The target here is the co-chaperonin GroES, the partner that caps GroEL during protein folding, and the binder is a nanobody. The surface in question poses a mixed chemical problem. Part of it is β-strand, with backbone groups that can pair with a binder's own backbone, and around those strands sit greasy side chains such as leucine, isoleucine, valine and alanine. Lysines are scattered among them, so a binder that is only greasy leaves positive charge unanswered, while one that is only polar wastes the hydrophobic surface. Loops line the edges and offer more backbone to bond with.

Everything below is computed: the structures come from a prediction model, and so do the verdicts on each swap, with no laboratory measurement behind either. Whether any of these nanobodies really binds is unknown.

Target sequence: MSDQATTLKIKPLGDRILVKREEEASTARGGIILPDTAKKKQDRAEVLALGTGKKDDKGQQLPFEVQVGNIVLIDKYSGQELTVEGEEYVIVQMSEVIAVLQ
Starting nanobody: QVQLQESGGGLVQPGGSLRLSCAASGFTQSIYIMGWFRQAPGKEREFVAASRWSNGSTNYADSVKGRFTISTDNAKNTVYLQMNSLNSGDTAVYYCAAILALVIGPVTVDLVDYWGQGTQVTVSS

Numbering runs sequentially along each chain, so the nanobody positions don't follow an antibody numbering scheme. In the starting model, CDR3 does most of the work. The backbones of binder Leu102 and Ile104 pair with those of target Ile10 and Leu8, binder Leu111 covers target Thr7 and Lys9, and binder Asp113 forms a salt bridge with target Lys9. From CDR1, binder Tyr32 reaches target Ala49, Leu50 and Val68. Each trial changes one residue of the working design, meaning the best version so far.

Trial 1 is Y32V, in CDR1. The variant is expected to be a much stronger binder than the starting design, so it becomes the working design. Tyr32 lies against target Ala49 and Val68, and its side chain hydrogen-bonds to the backbone of target Leu50. Val32 keeps only the contact with Ala49. Next door, binder Ser30 now touches target Leu50 and Val68 and hydrogen-bonds to the Val68 backbone, while binder Ile104 loses its contact with target Ile10. A likely reason is size: valine is small and greasy, which suits a spot beside an alanine, and it may leave room for Ser30 to come closer.

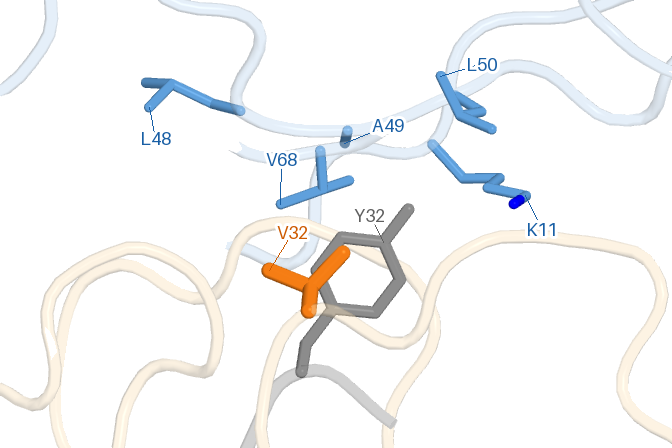
Close-up of Y32V, with the old side chain in gray, the new one in orange and target residues Lys11, Leu48, Ala49, Leu50 and Val68 in blue. These views use one predicted model apiece and draw its polar contacts as dashes; the text counts only contacts that most of the models share.

Trial 2 is G105K, in CDR3. The predicted effect is strongly negative, and the working design keeps its glycine. Gly105 has no side chain to speak of and makes only slight contact with target Thr7. With lysine there, the model can't settle on a reliable placement of the binder, so there are no new contacts to interpret. The inference is that a long, charged side chain is hard to accommodate where glycine takes up almost no space.

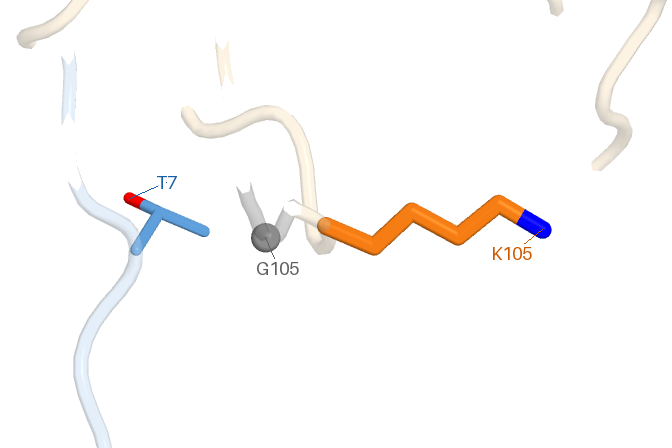
Close-up of G105K, with target residue Thr7 drawn.

Trial 3 is L111D, near the end of CDR3. It badly underperforms the working design in silico and is dropped. Leu111 covers target Thr7 and Lys9, and its backbone hydrogen-bonds to Lys9. Asp111 keeps both the backbone bond and the contact with Lys9 but loses Thr7. Two other bonds to target Lys11 vanish as well, one from binder Gln29 and one from the backbone of binder Leu100. An acid beside a lysine sounds attractive on paper, yet the model doesn't reward it; perhaps the charge costs more in this partly greasy spot than its attraction to Lys9 returns.

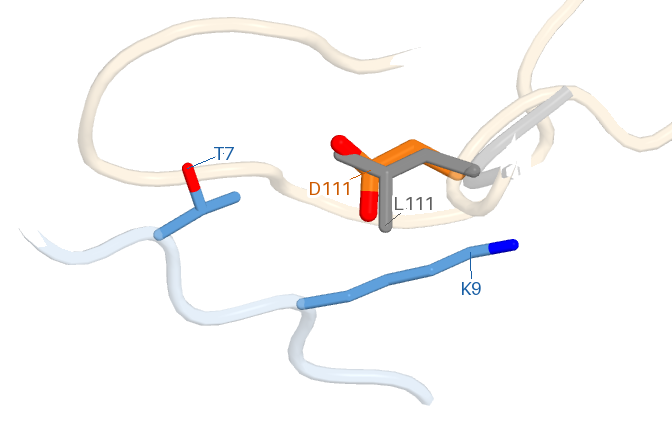
Close-up of L111D, with target residues Thr7 and Lys9 drawn.

Trial 4 is P106R, also in CDR3. Predicted affinity is lower, though the drop isn't among the severe ones, and proline stays. The backbone of residue 106 hydrogen-bonds to target Thr7 both before and after. What disappears is the contact between binder Leu111 and Thr7, and the new arginine picks up no target partner of its own. A bulky positive side chain with nothing to pair with is a plausible cost here.

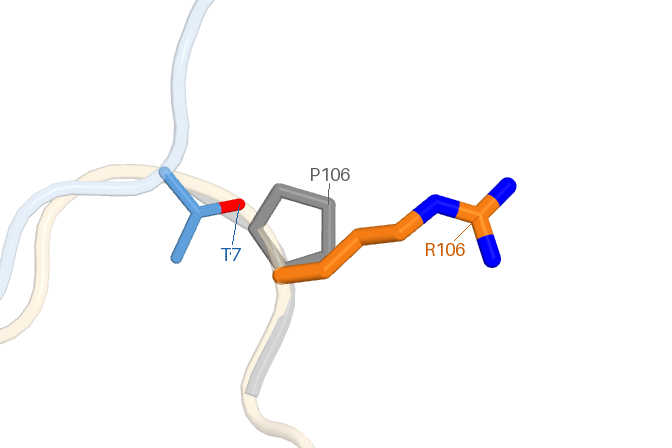
Close-up of P106R, with target residue Thr7 drawn.

Trial 5 is I31Q, in CDR1. The variant is expected to be a far weaker binder, so the working design keeps Ile31. That isoleucine only grazes target Val68, which makes the size of the penalty surprising. With glutamine the model loses confidence in how the binder sits, so the contacts can't show what went wrong. The tentative reading is that a polar side chain is unwelcome where a greasy one had been.

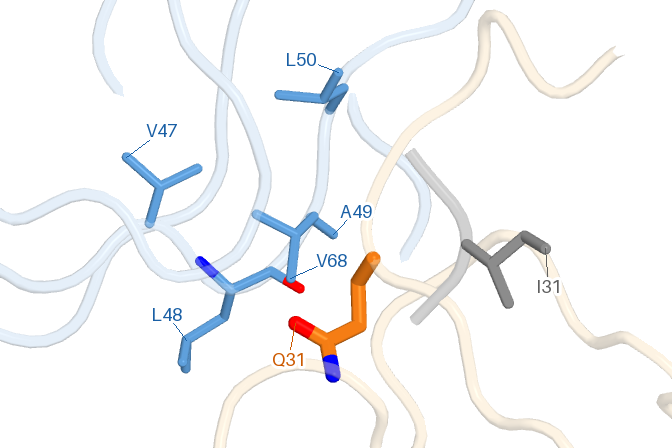
Close-up of I31Q, with the variant laid onto the earlier design's pose and target residues Val47, Leu48, Ala49, Leu50 and Val68 drawn.

Trial 6 is L111Q, returning to the position tried with aspartate. It underperforms the working design in silico, less drastically than the aspartate did, and leucine remains. The listed contacts don't change at all: Gln111 still touches target Thr7 and Lys9, and its backbone still bonds to Lys9. So the contacts don't account for the loss. One possibility is that a polar side chain gains less than leucine from being covered by the target.

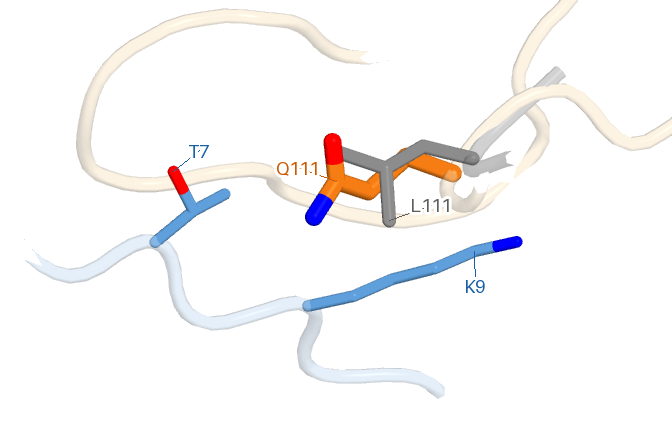
Close-up of L111Q, with target residues Thr7 and Lys9 drawn.

Trial 7 is D113L, at the far end of CDR3. The predicted effect is negative and large, and the swap isn't kept. Asp113 forms a salt bridge with target Lys9. Leucine can't, and in its model the whole binder moves, leaving Leu113 in light contact with target Leu48 and Val68. Binder Gln29 loses its bond to target Lys11, and binder Ser30 loses its contact with Leu50 and its bond to the Val68 backbone. The simplest inference is charge: removing the acid leaves Lys9 without its opposite partner.

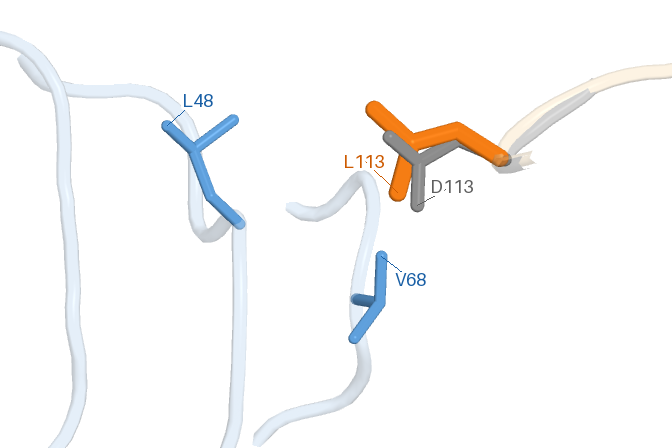
Close-up of D113L, with the old binder laid onto the new pose and target residues Leu48 and Val68 drawn.

Trial 8 is L100I, at the start of the CDR3 contact region. For so small a change the result is harsh: predicted affinity is far lower, and Leu100 stays. The leucine's backbone hydrogen-bonds to target Lys11. With isoleucine that bond is gone, leaving a faint touch on target Leu50, while the side chain of binder Gln29 trades its bond to Lys11 for one to the Gly51 backbone. Both residues are greasy and equal in size, so the difference must lie in shape; isoleucine branches closer to the backbone, which may disturb the local chain.

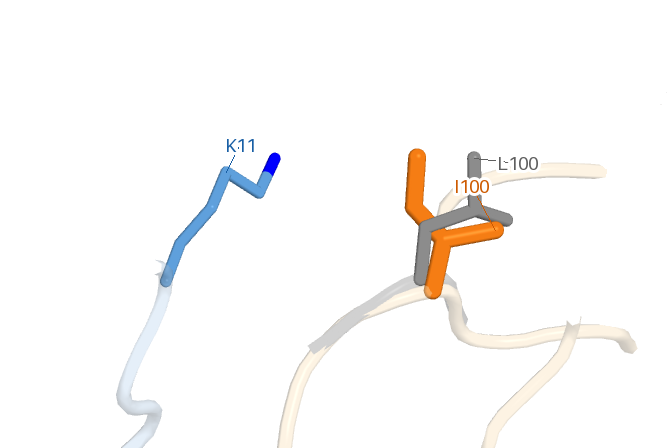
Close-up of L100I, with target residue Lys11 drawn.

Trial 9 is F27G, at the beginning of CDR1. The variant outperforms the working design in silico by a clear margin, and replaces it. Neither Phe27 nor Gly27 has a steady contact with the target, so any benefit must be indirect. The neighbors do change. Binder Gln29 gives up its bond to target Lys11, touches Leu50, and hydrogen-bonds through its side chain to the backbones of target Phe64 and Val66. Binder Ser30 loses its contact with Val68 and its bond to the backbone there. Swapping a large aromatic for glycine probably frees the loop to settle differently, though that is a guess.

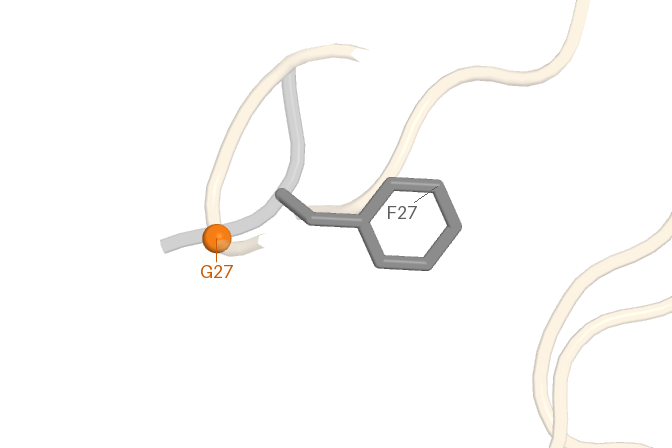
Close-up of F27G, where no target residue is close enough to be drawn.

Trial 10 is G105Q, a second side chain at the glycine position. It is expected to be a weaker binder than the new working design, and glycine is retained. Gln105 lightly touches target Thr6 and Thr7, where glycine touches only Thr7, and binder Ile104 gains a contact with target Leu8. More contact thus comes with a worse prediction. As with lysine, added bulk is the likely trouble, although this time the model still places the binder.

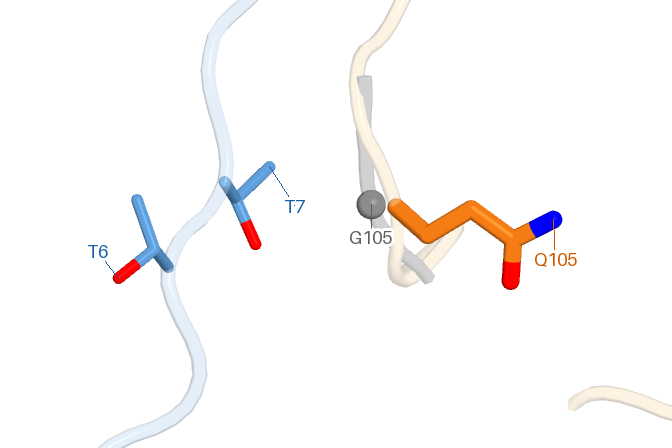
Close-up of G105Q, with target residues Thr6 and Thr7 drawn.

Trial 11 is L111F. The predicted effect is neutral, so the working design keeps leucine. Phe111 holds the contacts with target Thr7 and Lys9 and the backbone bond to Lys9, and it reaches target Leu8 too. Meanwhile the backbone of binder Pro106 loses its bond to Thr7. The larger aromatic ring may gain about as much greasy contact as is lost next door.

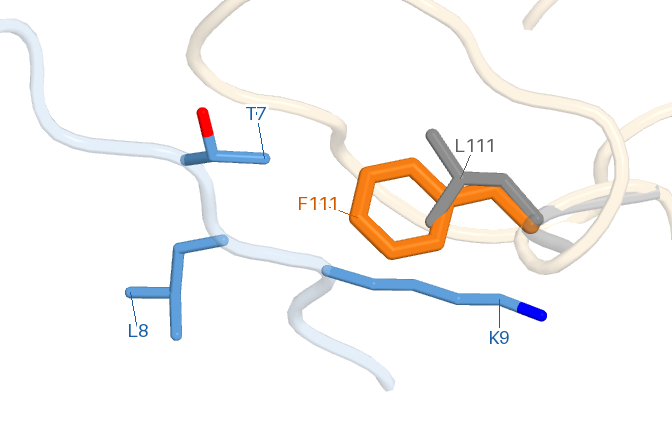
Close-up of L111F, with target residues Thr7, Leu8 and Lys9 drawn.

Trial 12 is I104L, in the middle of CDR3. In silico it performs level with the working design and isn't adopted. Residue 104 keeps its backbone pairing with target Leu8 and its contacts with target Val84 and Tyr89, and leucine adds a touch on the Leu8 side chain. Two greasy side chains of the same size seem to be interchangeable here.

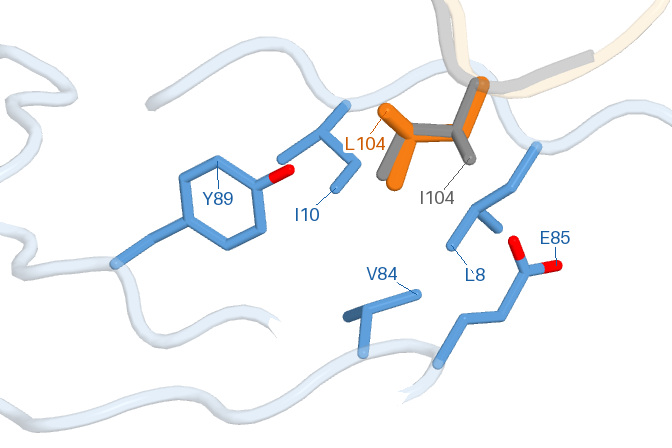
Close-up of I104L, with target residues Leu8, Ile10, Val84, Glu85 and Tyr89 drawn.

Trial 13 is L111Q again, now made in the design that carries F27G. This time predicted affinity is essentially unchanged, and leucine stays. The contacts are those seen before: target Thr7 and Lys9, plus the backbone bond to Lys9. The same swap looked worse before F27G, so its effect seems to depend on the rest of the binder, or to be small enough for the prediction to waver. The contacts don't say which.

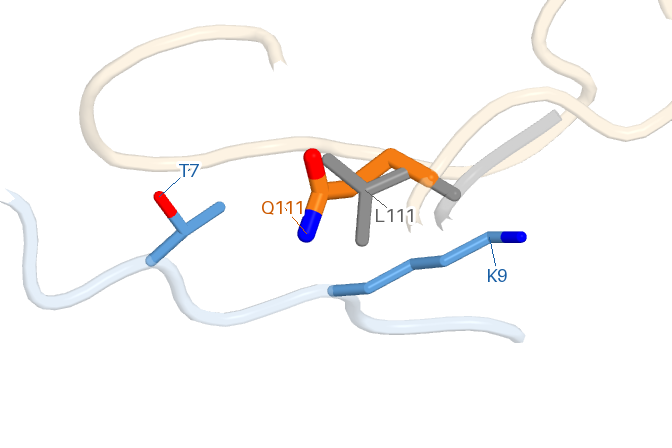
Close-up of L111Q in the later working design, with target residues Thr7 and Lys9 drawn.

Trial 14 is S30Y, in CDR1. The model sees no real difference in binding, and serine is kept. Ser30 touches target Leu50; Tyr30 does too, and adds target Phe64. In exchange, binder Gln29 loses its side-chain bonds to the backbones of Phe64 and Val66. A fair inference is that the new aromatic contact and the lost polar ones roughly cancel.

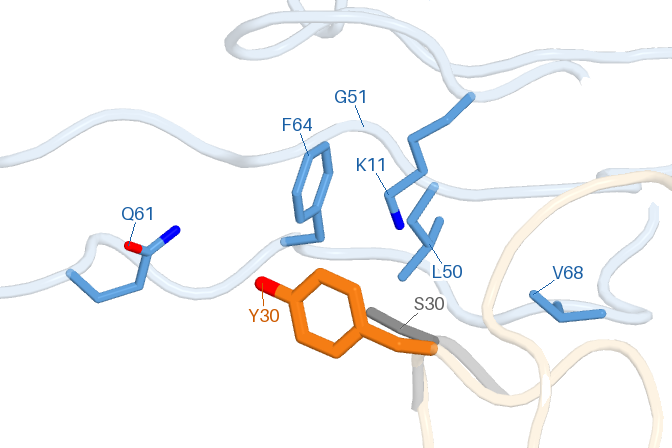
Close-up of S30Y, with target residues Lys11, Leu50, Gly51, Gln61, Phe64 and Val68 drawn.

Trial 15 is R52Y, in CDR2. Predicted affinity stays about where it was, and the working design doesn't change. Neither the arginine nor the tyrosine makes a steady contact with the target, which fits the lack of effect.

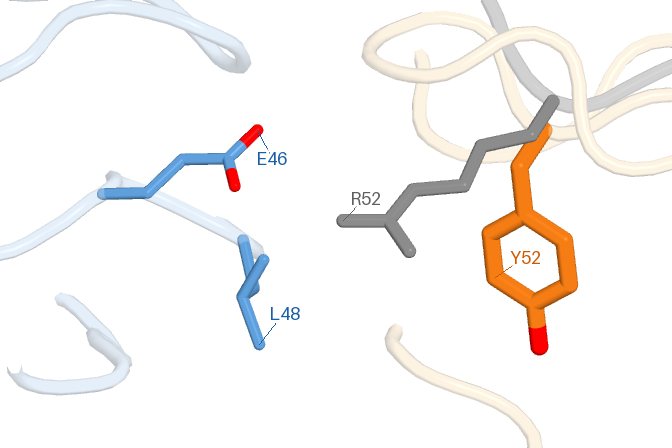
Close-up of R52Y, with target residues Glu46 and Leu48 drawn.

Trial 16 is L102Y, at the heart of CDR3. The variant is expected to bind about as well as the working design, which keeps its leucine. Residue 102 pairs backbone to backbone with target Ile10 and lies against target Ile10, Leu18, Leu48 and Tyr89, and all of this survives the swap. Binder Ile104 also gains a contact with target Leu8. Tyrosine is bigger and carries a hydroxyl, but its aromatic ring can still cover greasy neighbors.

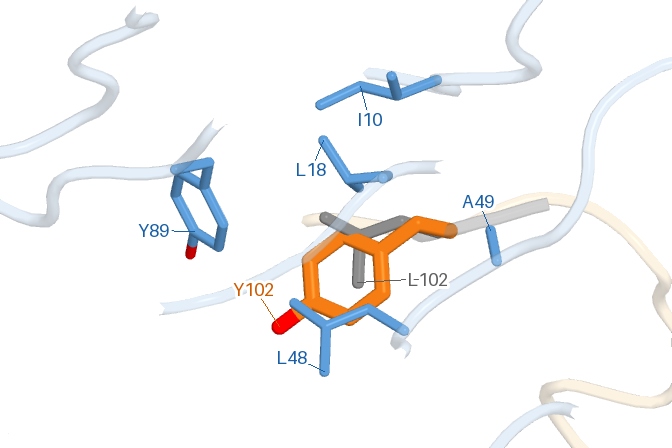
Close-up of L102Y, with target residues Ile10, Leu18, Leu48, Ala49 and Tyr89 drawn.

Trial 17 is V32L, at the position where valine replaced tyrosine. It falls far behind the working design in silico, and valine stays. Val32 sits against target Ala49, whereas Leu32 leaves it for Leu48. Binder Gln29 loses its bonds to the backbones of Phe64 and Val66, and binder Ile104 gains a contact with target Glu85. Since leucine is just as greasy as valine, size is the likelier problem, in line with the earlier tyrosine result.

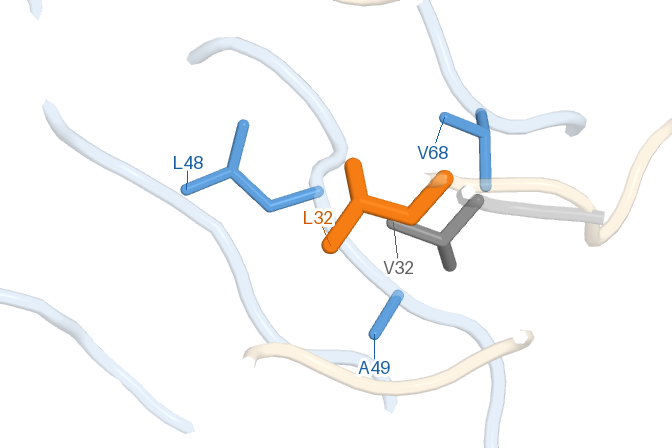
Close-up of V32L, with target residues Leu48, Ala49 and Val68 drawn.

Trial 18 is I31V, also in CDR1. The predicted effect is close to nil, so Ile31 is left in place. Both side chains just brush target Val68. Valine is slightly smaller but equally greasy, which may be why it is tolerated where glutamine wasn't.

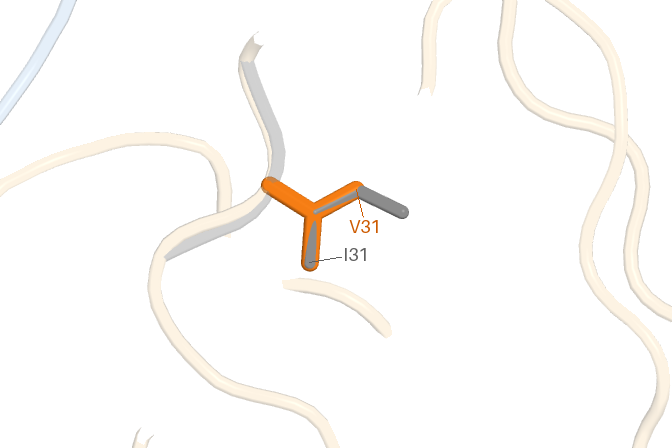
Close-up of I31V, where no target residue is close enough to be drawn.

The best design is therefore the starting nanobody with Y32V and F27G, and it is predicted to bind far better than the start.

Best design: QVQLQESGGGLVQPGGSLRLSCAASGGTQSIVIMGWFRQAPGKEREFVAASRWSNGSTNYADSVKGRFTISTDNAKNTVYLQMNSLNSGDTAVYYCAAILALVIGPVTVDLVDYWGQGTQVTVSS

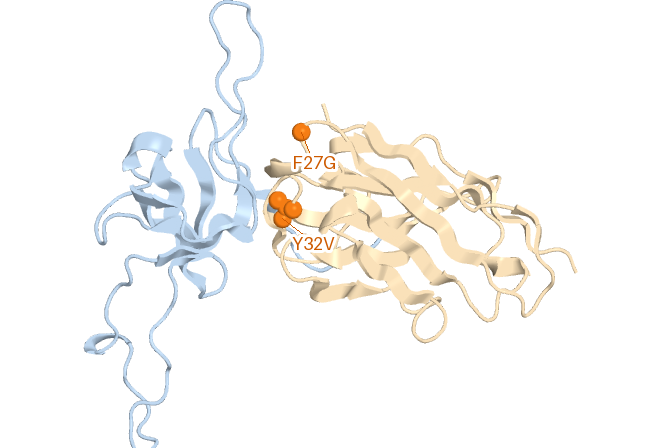
The whole final complex, with the target in pale blue, the binder in pale orange and the side chains that differ from the start as orange spheres.

What does this target want from a binder? The predictions favor a CDR3 that lies along the target strand holding Leu8, Lys9 and Ile10. Binder positions 102 and 104 carry that pairing through their backbones, and their side chains should be greasy: leucine or tyrosine at 102, isoleucine or leucine at 104. Position 100 looks fussier, with leucine strongly preferred over isoleucine. Position 113 should keep its aspartate to answer target Lys9; leucine is the only alternative tried, and it does badly.

A second acid near Lys9 isn't favored, however, since aspartate at 111 is heavily penalized. Leucine and phenylalanine both suit that position, while glutamine there is uncertain, worse in one background and neutral in another. At 105 the predictions favor glycine over either longer side chain, and at 106 proline over arginine.

In CDR1, position 32 wants something small and greasy beside target Ala49, with valine ahead of both tyrosine and leucine. Position 31 should stay greasy. Glycine at 27 is predicted to help without touching the target, perhaps by letting Gln29 reach the backbones of Phe64 and Val66, but those bonds also disappear in the neutral S30Y swap, so they can't be the whole story. The broader lesson is to match charge, grease and size to each spot, and not to assume that more contact means better predicted binding.